# Recognition of MraZ by an antibody Fv

The surface that this antibody Fv covers on the transcriptional regulator MraZ, from the Microgenomates group, is built from strands, loops and a short helical stretch. It is rich in lysine and arginine, with acidic groups nearby and a loop that presents a serine beside a leucine. Every structure and binding outcome described here comes from computational prediction, and none is measured.

Target sequence: MFIGQYDHSLEAKGRLSIPKKFRSQLEGGAILSQGLDGCLFLYPKAAWEQLISKLSQLPLTRTDARGFTRALSYGATEVEIDSLGRILMPDYLRQFASITNHCIVAGAVDRIEIWDKSKFEIYTSQINSKREEIAEKLELP

Starting Fv: VH: QITLKESGPTLVKPTQTLTLTCTVSGFSLTEDDVHWIRQPPGKALEWLGVIFTDGDTDYNAAFMSRLTITKDNSKNQVVLTMNNMDPVDTATYYCARQDKDDYVIDYWGQGTLVTVSS VL: DIQMTQSPSSLSASVGDRVTITCKASQDIEDELAWYQQKPGKAPKLLIYDADKRATGVPDRFSGSGYGTDFTFTISSLQPEDIATYFCQQDYGLPYTFGQGTKLEIK

The two are predicted to dock like this:
Amino acid sequence: MFIGQYDHSLEAKGRLSIPKKFRSQLEGGAILSQGLDGCLFLYPKAAWEQLISKLSQLPLTRTDARGFTRALSYGATEVEIDSLGRILMPDYLRQFASITNHCIVAGAVDRIEIWDKSKFEIYTSQINSKREEIAEKLELP
Amino acid sequence: QITLKESGPTLVKPTQTLTLTCTVSGFSLTEDDVHWIRQPPGKALEWLGVIFTDGDTDYNAAFMSRLTITKDNSKNQVVLTMNNMDPVDTATYYCARQDKDDYVIDYWGQGTLVTVSS
Amino acid sequence: DIQMTQSPSSLSASVGDRVTITCKASQDIEDELAWYQQKPGKAPKLLIYDADKRATGVPDRFSGSGYGTDFTFTISSLQPEDIATYFCQQDYGLPYTFGQGTKLEIK
Repeated sequence: MFIGQYDHSLEAKGRLSIPKKFRSQLEGGAILSQGLDGCLFLYPKAAWEQLISKLSQLPLTRTDARGFTRALSYGATEVEIDSLGRILMPDYLRQFASITNHCIVAGAVDRIEIWDKSKFEIYTSQINSKREEIAEKLELP
Repeated sequence: QITLKESGPTLVKPTQTLTLTCTVSGFSLTEDDVHWIRQPPGKALEWLGVIFTDGDTDYNAAFMSRLTITKDNSKNQVVLTMNNMDPVDTATYYCARQDKDDYVIDYWGQGTLVTVSS
Repeated sequence: DIQMTQSPSSLSASVGDRVTITCKASQDIEDELAWYQQKPGKAPKLLIYDADKRATGVPDRFSGSGYGTDFTFTISSLQPEDIATYFCQQDYGLPYTFGQGTKLEIK
């Protein structure tokens, strides 16, 4: 389970530090993919396999189901945490997420999300201003 | 017992190339990374670079034009090469191991003083 | 580069005193800070990592605290063998950077 947010800068050769609290959960391998809302998704390999299993149950005749599965899987790549606790983000994924320097690495429960810091601040400002309304729509206790 | 020991010349003339060897024991260079760090007299420590288990390197941008770190896993040796030495490069040079479990530099060599003068 | 500013640069105290050294980072580094002890002519020795965790074999009188940009290293009751230079290091990102050190002496 991943929770919290962490501010890290992009390092040489496209490397980004992963928070120490998250690293042990990625020891079995990790998958970096294009995410939603302009971020990247980083999954433990086991969690990725569960996601793919659920996606394989969607009807192939639905255009939106095919499009989502393709977007998620076509750009995905396996990454490893190096001995300094970093992952190498391929250039095409950094371009997809508009990552140039400052990043937010955020826990999203079953995955990690990697954001350009400026885009993250805009997104979270919108979510924070609507937090109670969103909670009521989801019927949370 | 983990040890690191730096060896090489203690006096180098300006413009010459410095070569230092770090001999390690008690851990494998295929399992842990080794850093080079120096301390000019009376000044703060300066990180020079790291060589990873797979042989890749990262260097401090201030030194990368004249710095090379290499290793020989079978000899338990890490080699620092620094070109075009200048008197401002006079310092004690250390090699150090990074612990992968805690992600911290935990063992340092005793260091070797390198003086750059005519 | 992340700059580490350490204070004081030197300090004199008596045996049994509480000693406090501070380190300030030029940006948020969370808890990614280590403290080292270096005696004259000796290799640096790791005392504290992750801001507040004692390394194996380090006496309880040594402690650290802080998060973000402001960090404190404390010796709760100074002992004669604690004469050394102490310095902080951030390991949040490369290049790793160090405080200039605090030389601790006994009165």

Binder residues carry the prefix H: for the heavy chain or L: for the light chain, and target residues have none. Numbering is sequential along each chain. Each trial is compared with the parent sequence, the best design up to that point.

## Trial 1: H:Y103

Changing Y to W at position H:103 gives a variant that is predicted to bind worse. The CDR-H3 tyrosine rests against R23 and the loop residues S83, L84 and G85. A larger indole may fit this space poorly, although the variant cannot be placed reliably enough to tell. Tyrosine stays.

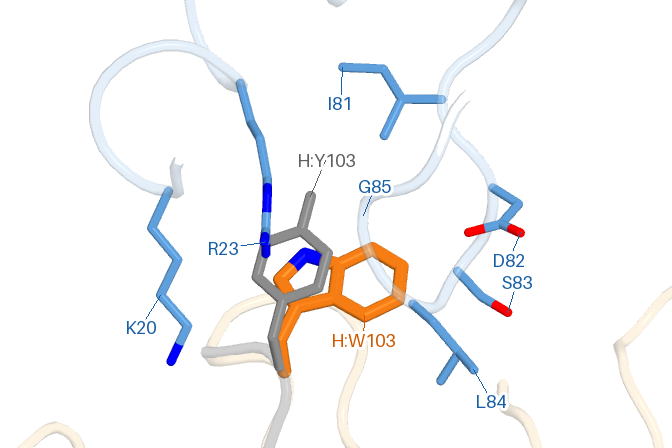
Y to W at position H:103, overlaid on the parent pose near R23, S83, L84 and G85, with the old side chain gray, the new one orange and target residues blue. In every panel, a dashed line is a polar contact in that particular model; only those that persist from model to model count as bonds in the text.

## Trial 2: H:D58

With D to L at position H:58, the Fv is predicted to bind worse. This CDR-H2 aspartate forms salt bridges with K13 and R86. The new contacts are uncertain, but leucine cannot pair with either charge, which probably accounts for the loss. The mutation is dropped.

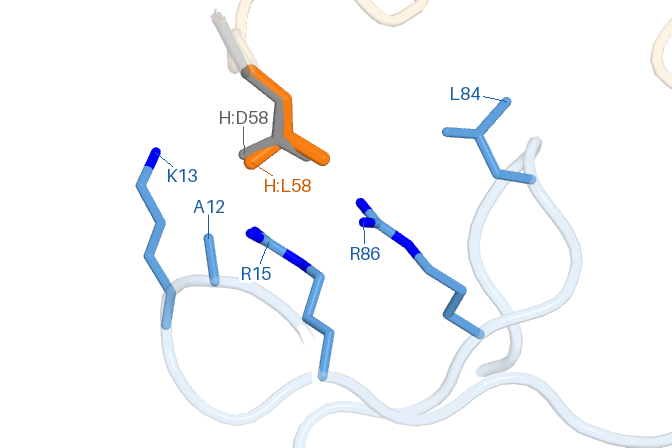
D to L at position H:58, overlaid on the parent pose beside K13, R15 and R86.

## Trial 3: L:G93

The mutation G to I at position L:93 worsens predicted binding. The CDR-L3 glycine only grazes E11, and no dependable pose emerges for isoleucine, so contacts explain little. The loop may need the flexibility or small size of glycine, which is retained.

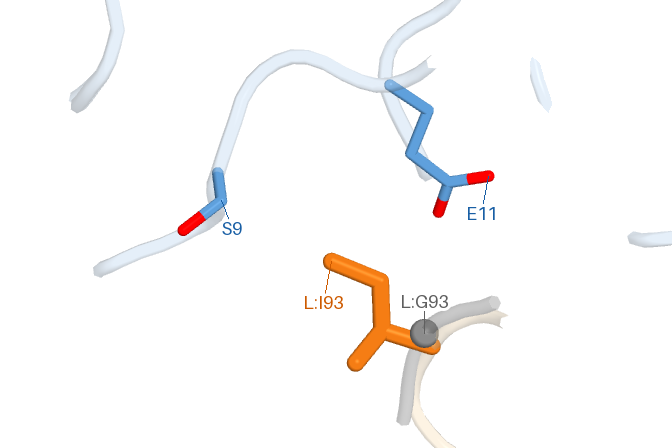
G to I at position L:93, with S9 and E11.

## Trial 4: H:H35, H:D58 and L:Y92

This variant combines H to N at position H:35, D to N at position H:58 and Y to R at position L:92, and is predicted to bind worse. In the parent sequence, H:H35 lightly brushes L84, H:D58 pairs with K13 and R86, and L:Y92 lies against H8 while hydrogen bonding to the D7 backbone. Removing an acid and adding a base may suit this basic surface poorly. The pose is uncertain, however, and the effects cannot be separated. None is kept.

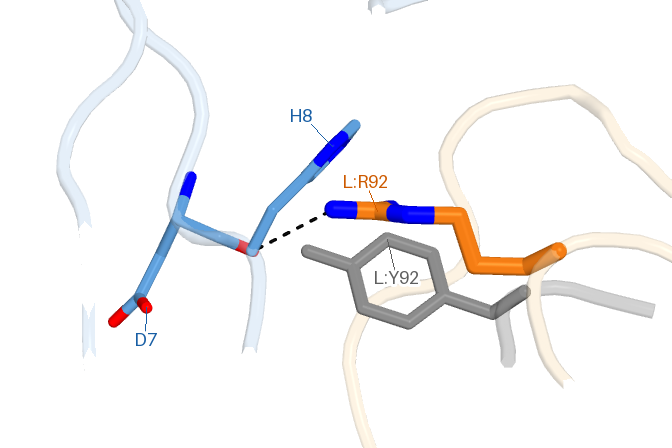
Y to R at position L:92, with D7 and H8.

## Trial 5: H:D58

Made alone, D to N at position H:58 also yields an Fv predicted to bind worse. Asparagine keeps roughly the shape of aspartate but lacks the charge that attracts K13 and R86. Its placement is unresolved, yet this result and the leucine result together suggest that charge matters here. Aspartate remains.

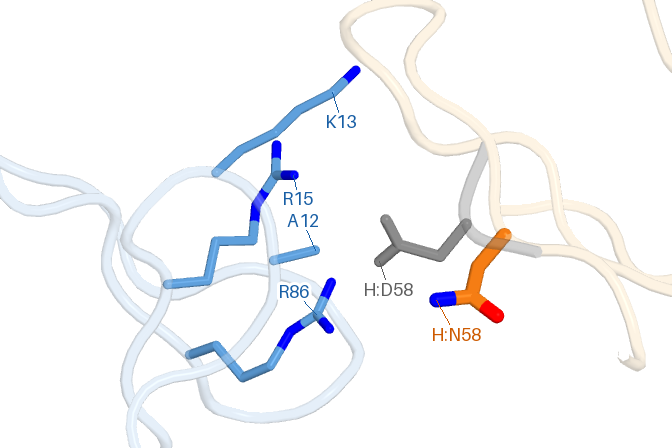
D to N at position H:58, near K13, R15 and R86.

## Trial 6: L:Y92

After Y to M at position L:92, the Fv is predicted to bind better. Methionine keeps the packing against H8 and gives up the hydrogen bond to the D7 backbone. A flexible side chain may settle more easily against the histidine, though the contacts alone do not explain the gain. This variant becomes the parent sequence.

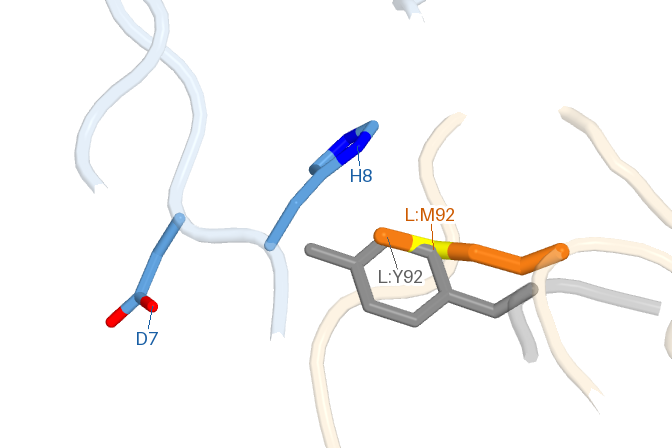
Y to M at position L:92, beside D7 and H8.

## Trial 7: L:D50

The variant with D to Q at position L:50 is predicted to bind far worse. The CDR-L2 aspartate lies against K20, on the helical stretch, and forms a salt bridge with it. Glutamine is longer and neutral, so the lost charge pair is a likely cause, although no trustworthy pose confirms this. The parent sequence stands.

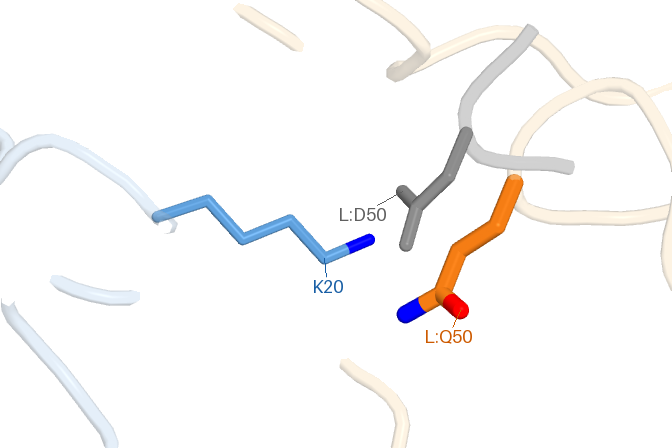
D to Q at position L:50, with K20.

## Trial 8: H:H35, H:D102 and L:L94

Together, H to W at position H:35, D to Y at position H:102 and L to Y at position L:94 make predicted binding much worse. Beforehand, L:L94 packs against L84, while H:H35 and H:D102 just reach L84 and K20, respectively. Each replacement is a bulkier aromatic, so crowding is plausible, but the new geometry is undetermined. The set is discarded.

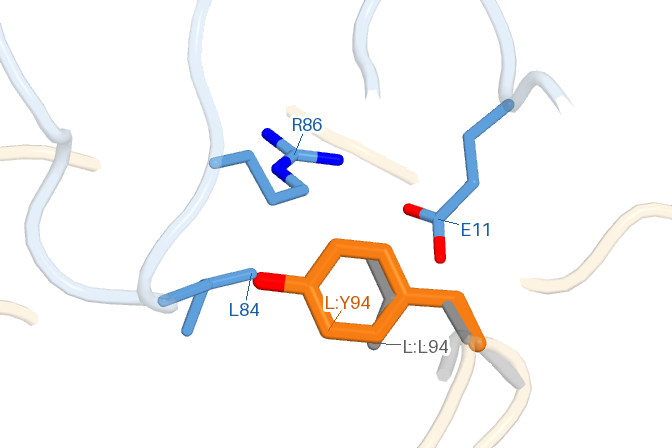
L to Y at position L:94, overlaid on the parent pose near E11, L84 and R86.

## Trial 9: H:D33

An Fv carrying D to N at position H:33 is predicted to bind worse. The CDR-H1 aspartate hydrogen bonds to S83. In this parent sequence a neutral amide may be the weaker partner for the serine, but the variant's contacts cannot be assigned with confidence. The mutation is not adopted in this trial.

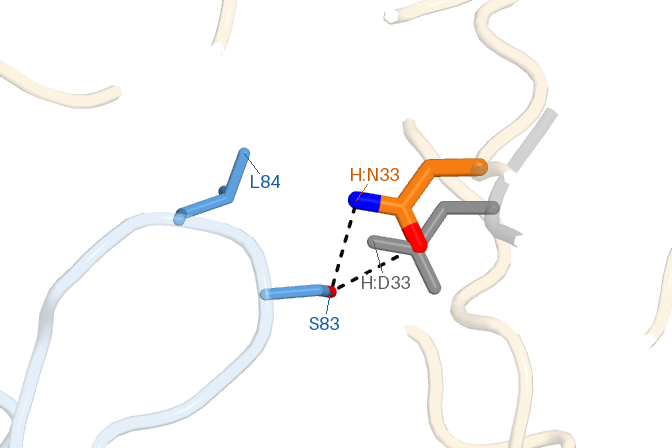
D to N at position H:33, with S83 and L84.

## Trial 10: H:F52, H:D102 and H:Y103

Combining F to Y at position H:52, D to E at position H:102 and Y to W at position H:103 gives a design predicted to bind far worse. Originally H:F52 contacts L84, H:D102 skims K20, and H:Y103 fits against R23 and the S83 to G85 loop. All three side chains grow, and no reliable pose results. Tryptophan is unfavorable alone in trial 1 and may contribute here, but its share is unknown. The parent sequence is unchanged.

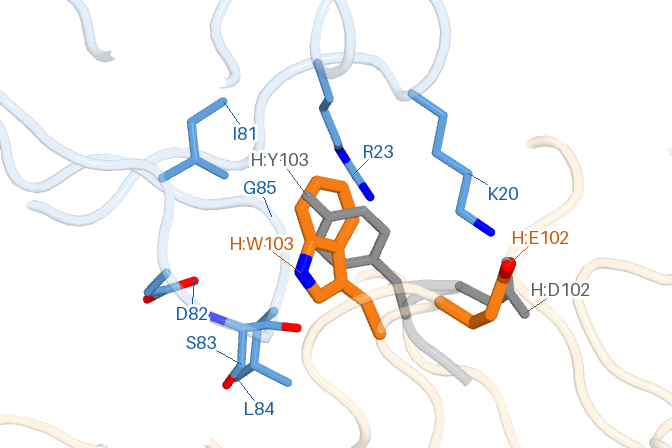
Y to W at position H:103 and D to E at position H:102, near K20, R23, S83 and L84.

## Trial 11: H:D58, H:K100 and L:Y96

Predicted binding is far worse with D to N at position H:58, K to D at position H:100 and Y to F at position L:96. In the current parent sequence H:D58 pairs with R86, whereas H:K100 and L:Y96 make only marginal contact with S83 and L84, respectively. Losing the salt bridge would fit trial 5, but the pose is unclear and the other mutations may add to the cost. None carries forward.

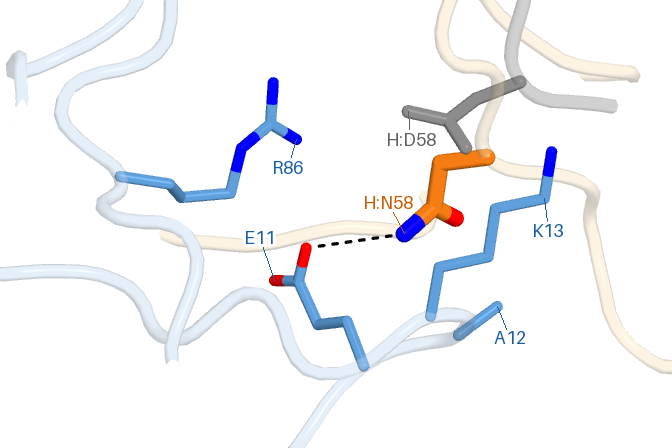
D to N at position H:58, with E11, K13 and R86.

## Trial 12: H:F52

With F to L at position H:52, the design is predicted to bind far better. Both side chains pack against L84, so this CDR-H2 contact stays hydrophobic while becoming smaller. Elsewhere, L:E32 loses a salt bridge to R23 and L:L94 no longer rests on L84. These changes do not readily explain so large a gain, though leucine may let the target loop seat more comfortably. H:L52 joins the parent sequence.

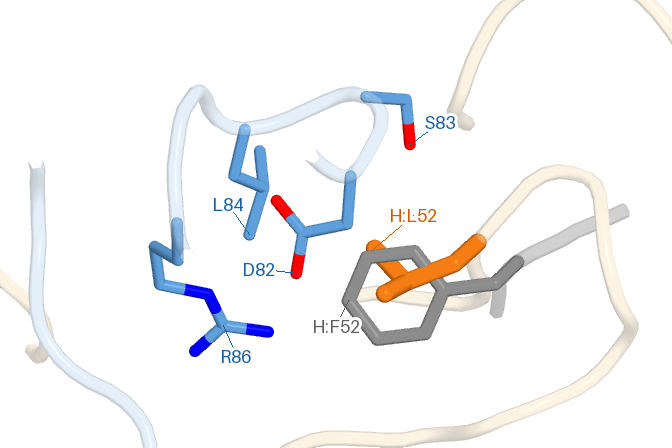
F to L at position H:52, beside D82, S83, L84 and R86.

## Trial 13: H:D33, H:K100 and H:D102

A variant bearing D to H at position H:33, K to T at position H:100 and D to Q at position H:102 is predicted to bind much worse. H:D33 hydrogen bonds to S83, while H:K100 and H:D102 sit at the fringes of S83 and K20. An imidazole could disturb the serine contact, but with simultaneous mutations and no settled pose this is conjecture. All three are set aside.

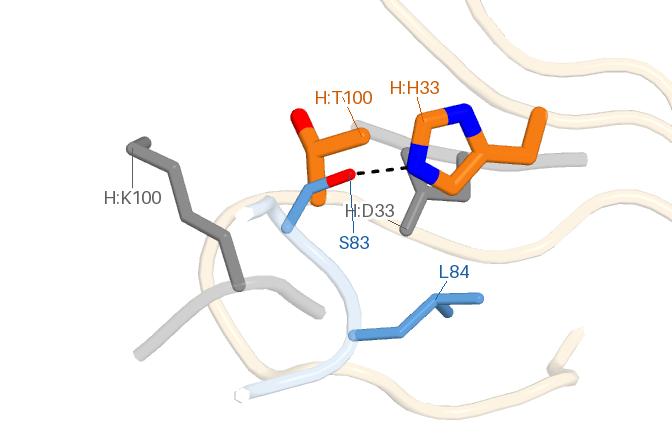
D to H at position H:33 and K to T at position H:100, with S83 and L84.

## Trial 14: H:T57, L:M92 and L:L94

Introducing T to Y at position H:57, M to L at position L:92 and L to Y at position L:94 leaves predicted binding far worse. In the parent sequence, H:T57 and L:L94 make backbone hydrogen bonds to K13 and E11, respectively, and L:M92 leans on H8. Large rings might displace those backbones, although the variant's arrangement is uncertain. Tyrosine at L:94 also appears in trial 8, but neither trial isolates it. The parent sequence is retained.

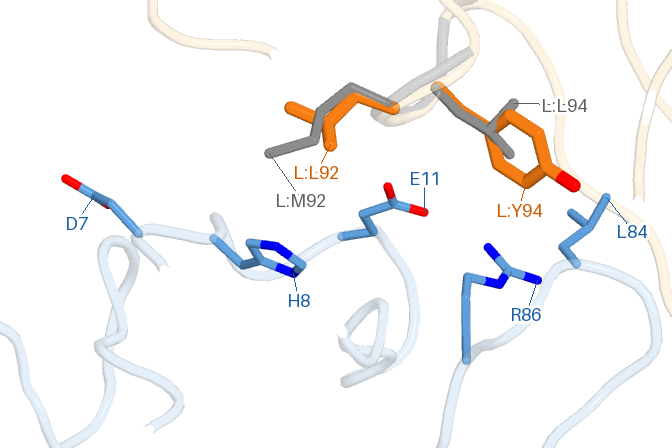
M to L at position L:92 and L to Y at position L:94, overlaid on the parent pose near H8, E11 and L84.

## Trial 15: H:D33, H:T57 and L:M92

The combination of D to N at position H:33, T to I at position H:57 and M to H at position L:92 is predicted to bind better. H:N33 keeps a hydrogen bond to S83 and now also bonds to its backbone and packs against it. The unmutated H:T53 gains hydrogen bonding and packing with the same serine. H:I57 preserves the backbone bond to K13. L:H92 stays against H8 and restores the bond to the D7 backbone, while L:E30 loses a hydrogen bond to H8.

Asparagine and histidine side chains can donate hydrogen bonds to backbone carbonyls, which may explain the gain. Yet asparagine alone is unfavorable in trial 9, so it may depend on its new neighbors or be offset by the other mutations. All three enter the parent sequence, and none can be credited individually.

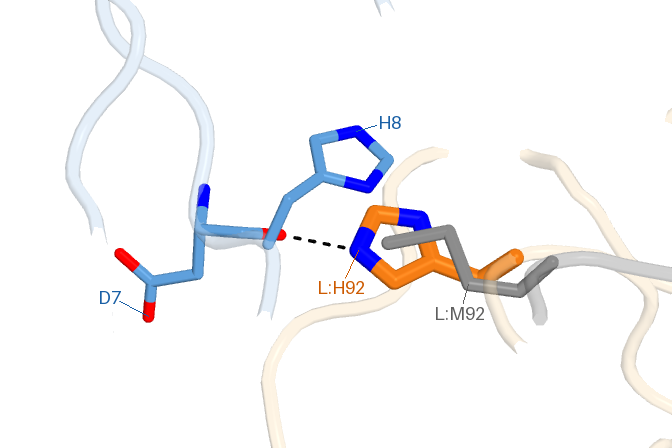
M to H at position L:92, with D7 and H8.

## Trial 16: L:L94

Following L to D at position L:94, the Fv is predicted to bind worse. Leucine packs against E11 and makes a backbone hydrogen bond to it. Aspartate keeps the packing, loses the bond and puts a negative charge beside the glutamate, which now also lies close to H:D58. Repulsion is the likely cost, and leucine stays.

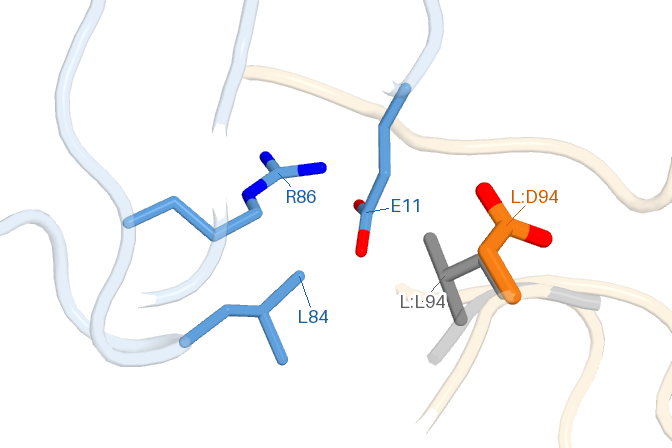
L to D at position L:94, near E11, L84 and R86.

## The final design and what the surface favors

The best design of the series is that of trial 15, which is predicted to bind far better than the starting Fv. It differs from the start by H:N33, H:L52, H:I57 and L:H92.

Final Fv: VH: QITLKESGPTLVKPTQTLTLTCTVSGFSLTEDNVHWIRQPPGKALEWLGVILTDGDIDYNAAFMSRLTITKDNSKNQVVLTMNNMDPVDTATYYCARQDKDDYVIDYWGQGTLVTVSS VL: DIQMTQSPSSLSASVGDRVTITCKASQDIEDELAWYQQKPGKAPKLLIYDADKRATGVPDRFSGSGYGTDFTFTISSLQPEDIATYFCQQDHGLPYTFGQGTKLEIK

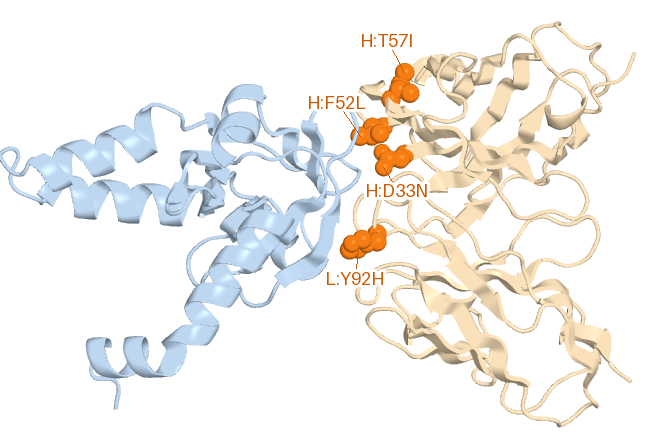
The whole final complex, with MraZ pale blue, the Fv pale orange and the side chains that differ from the start as orange spheres.

The predictions favor acidic side chains opposite the target's basic ones, particularly aspartate at H:58 for R86 and at L:50 for K20. H:D56 pairs similarly with K13 and R15, though it is never varied. Around the D82 to G85 loop they favor restrained bulk, with leucine over phenylalanine at H:52 and tyrosine over tryptophan at H:103. S83 takes small polar partners, H:T53 and H:N33, with the asparagine favored only in combination.

In CDR-L3, the predictions favor a side chain at L:92 that packs against H8, either methionine or, alongside other mutations, histidine. Glycine suits L:93 and leucine suits L:94. Backbone hydrogen bonds at L:94 and H:57 engage the loop bearing E11 and K13. The changes to avoid, by these predictions, are neutralizing H:D58 or L:D50, adding bulk around L84 or at L:93, and placing another acid beside E11.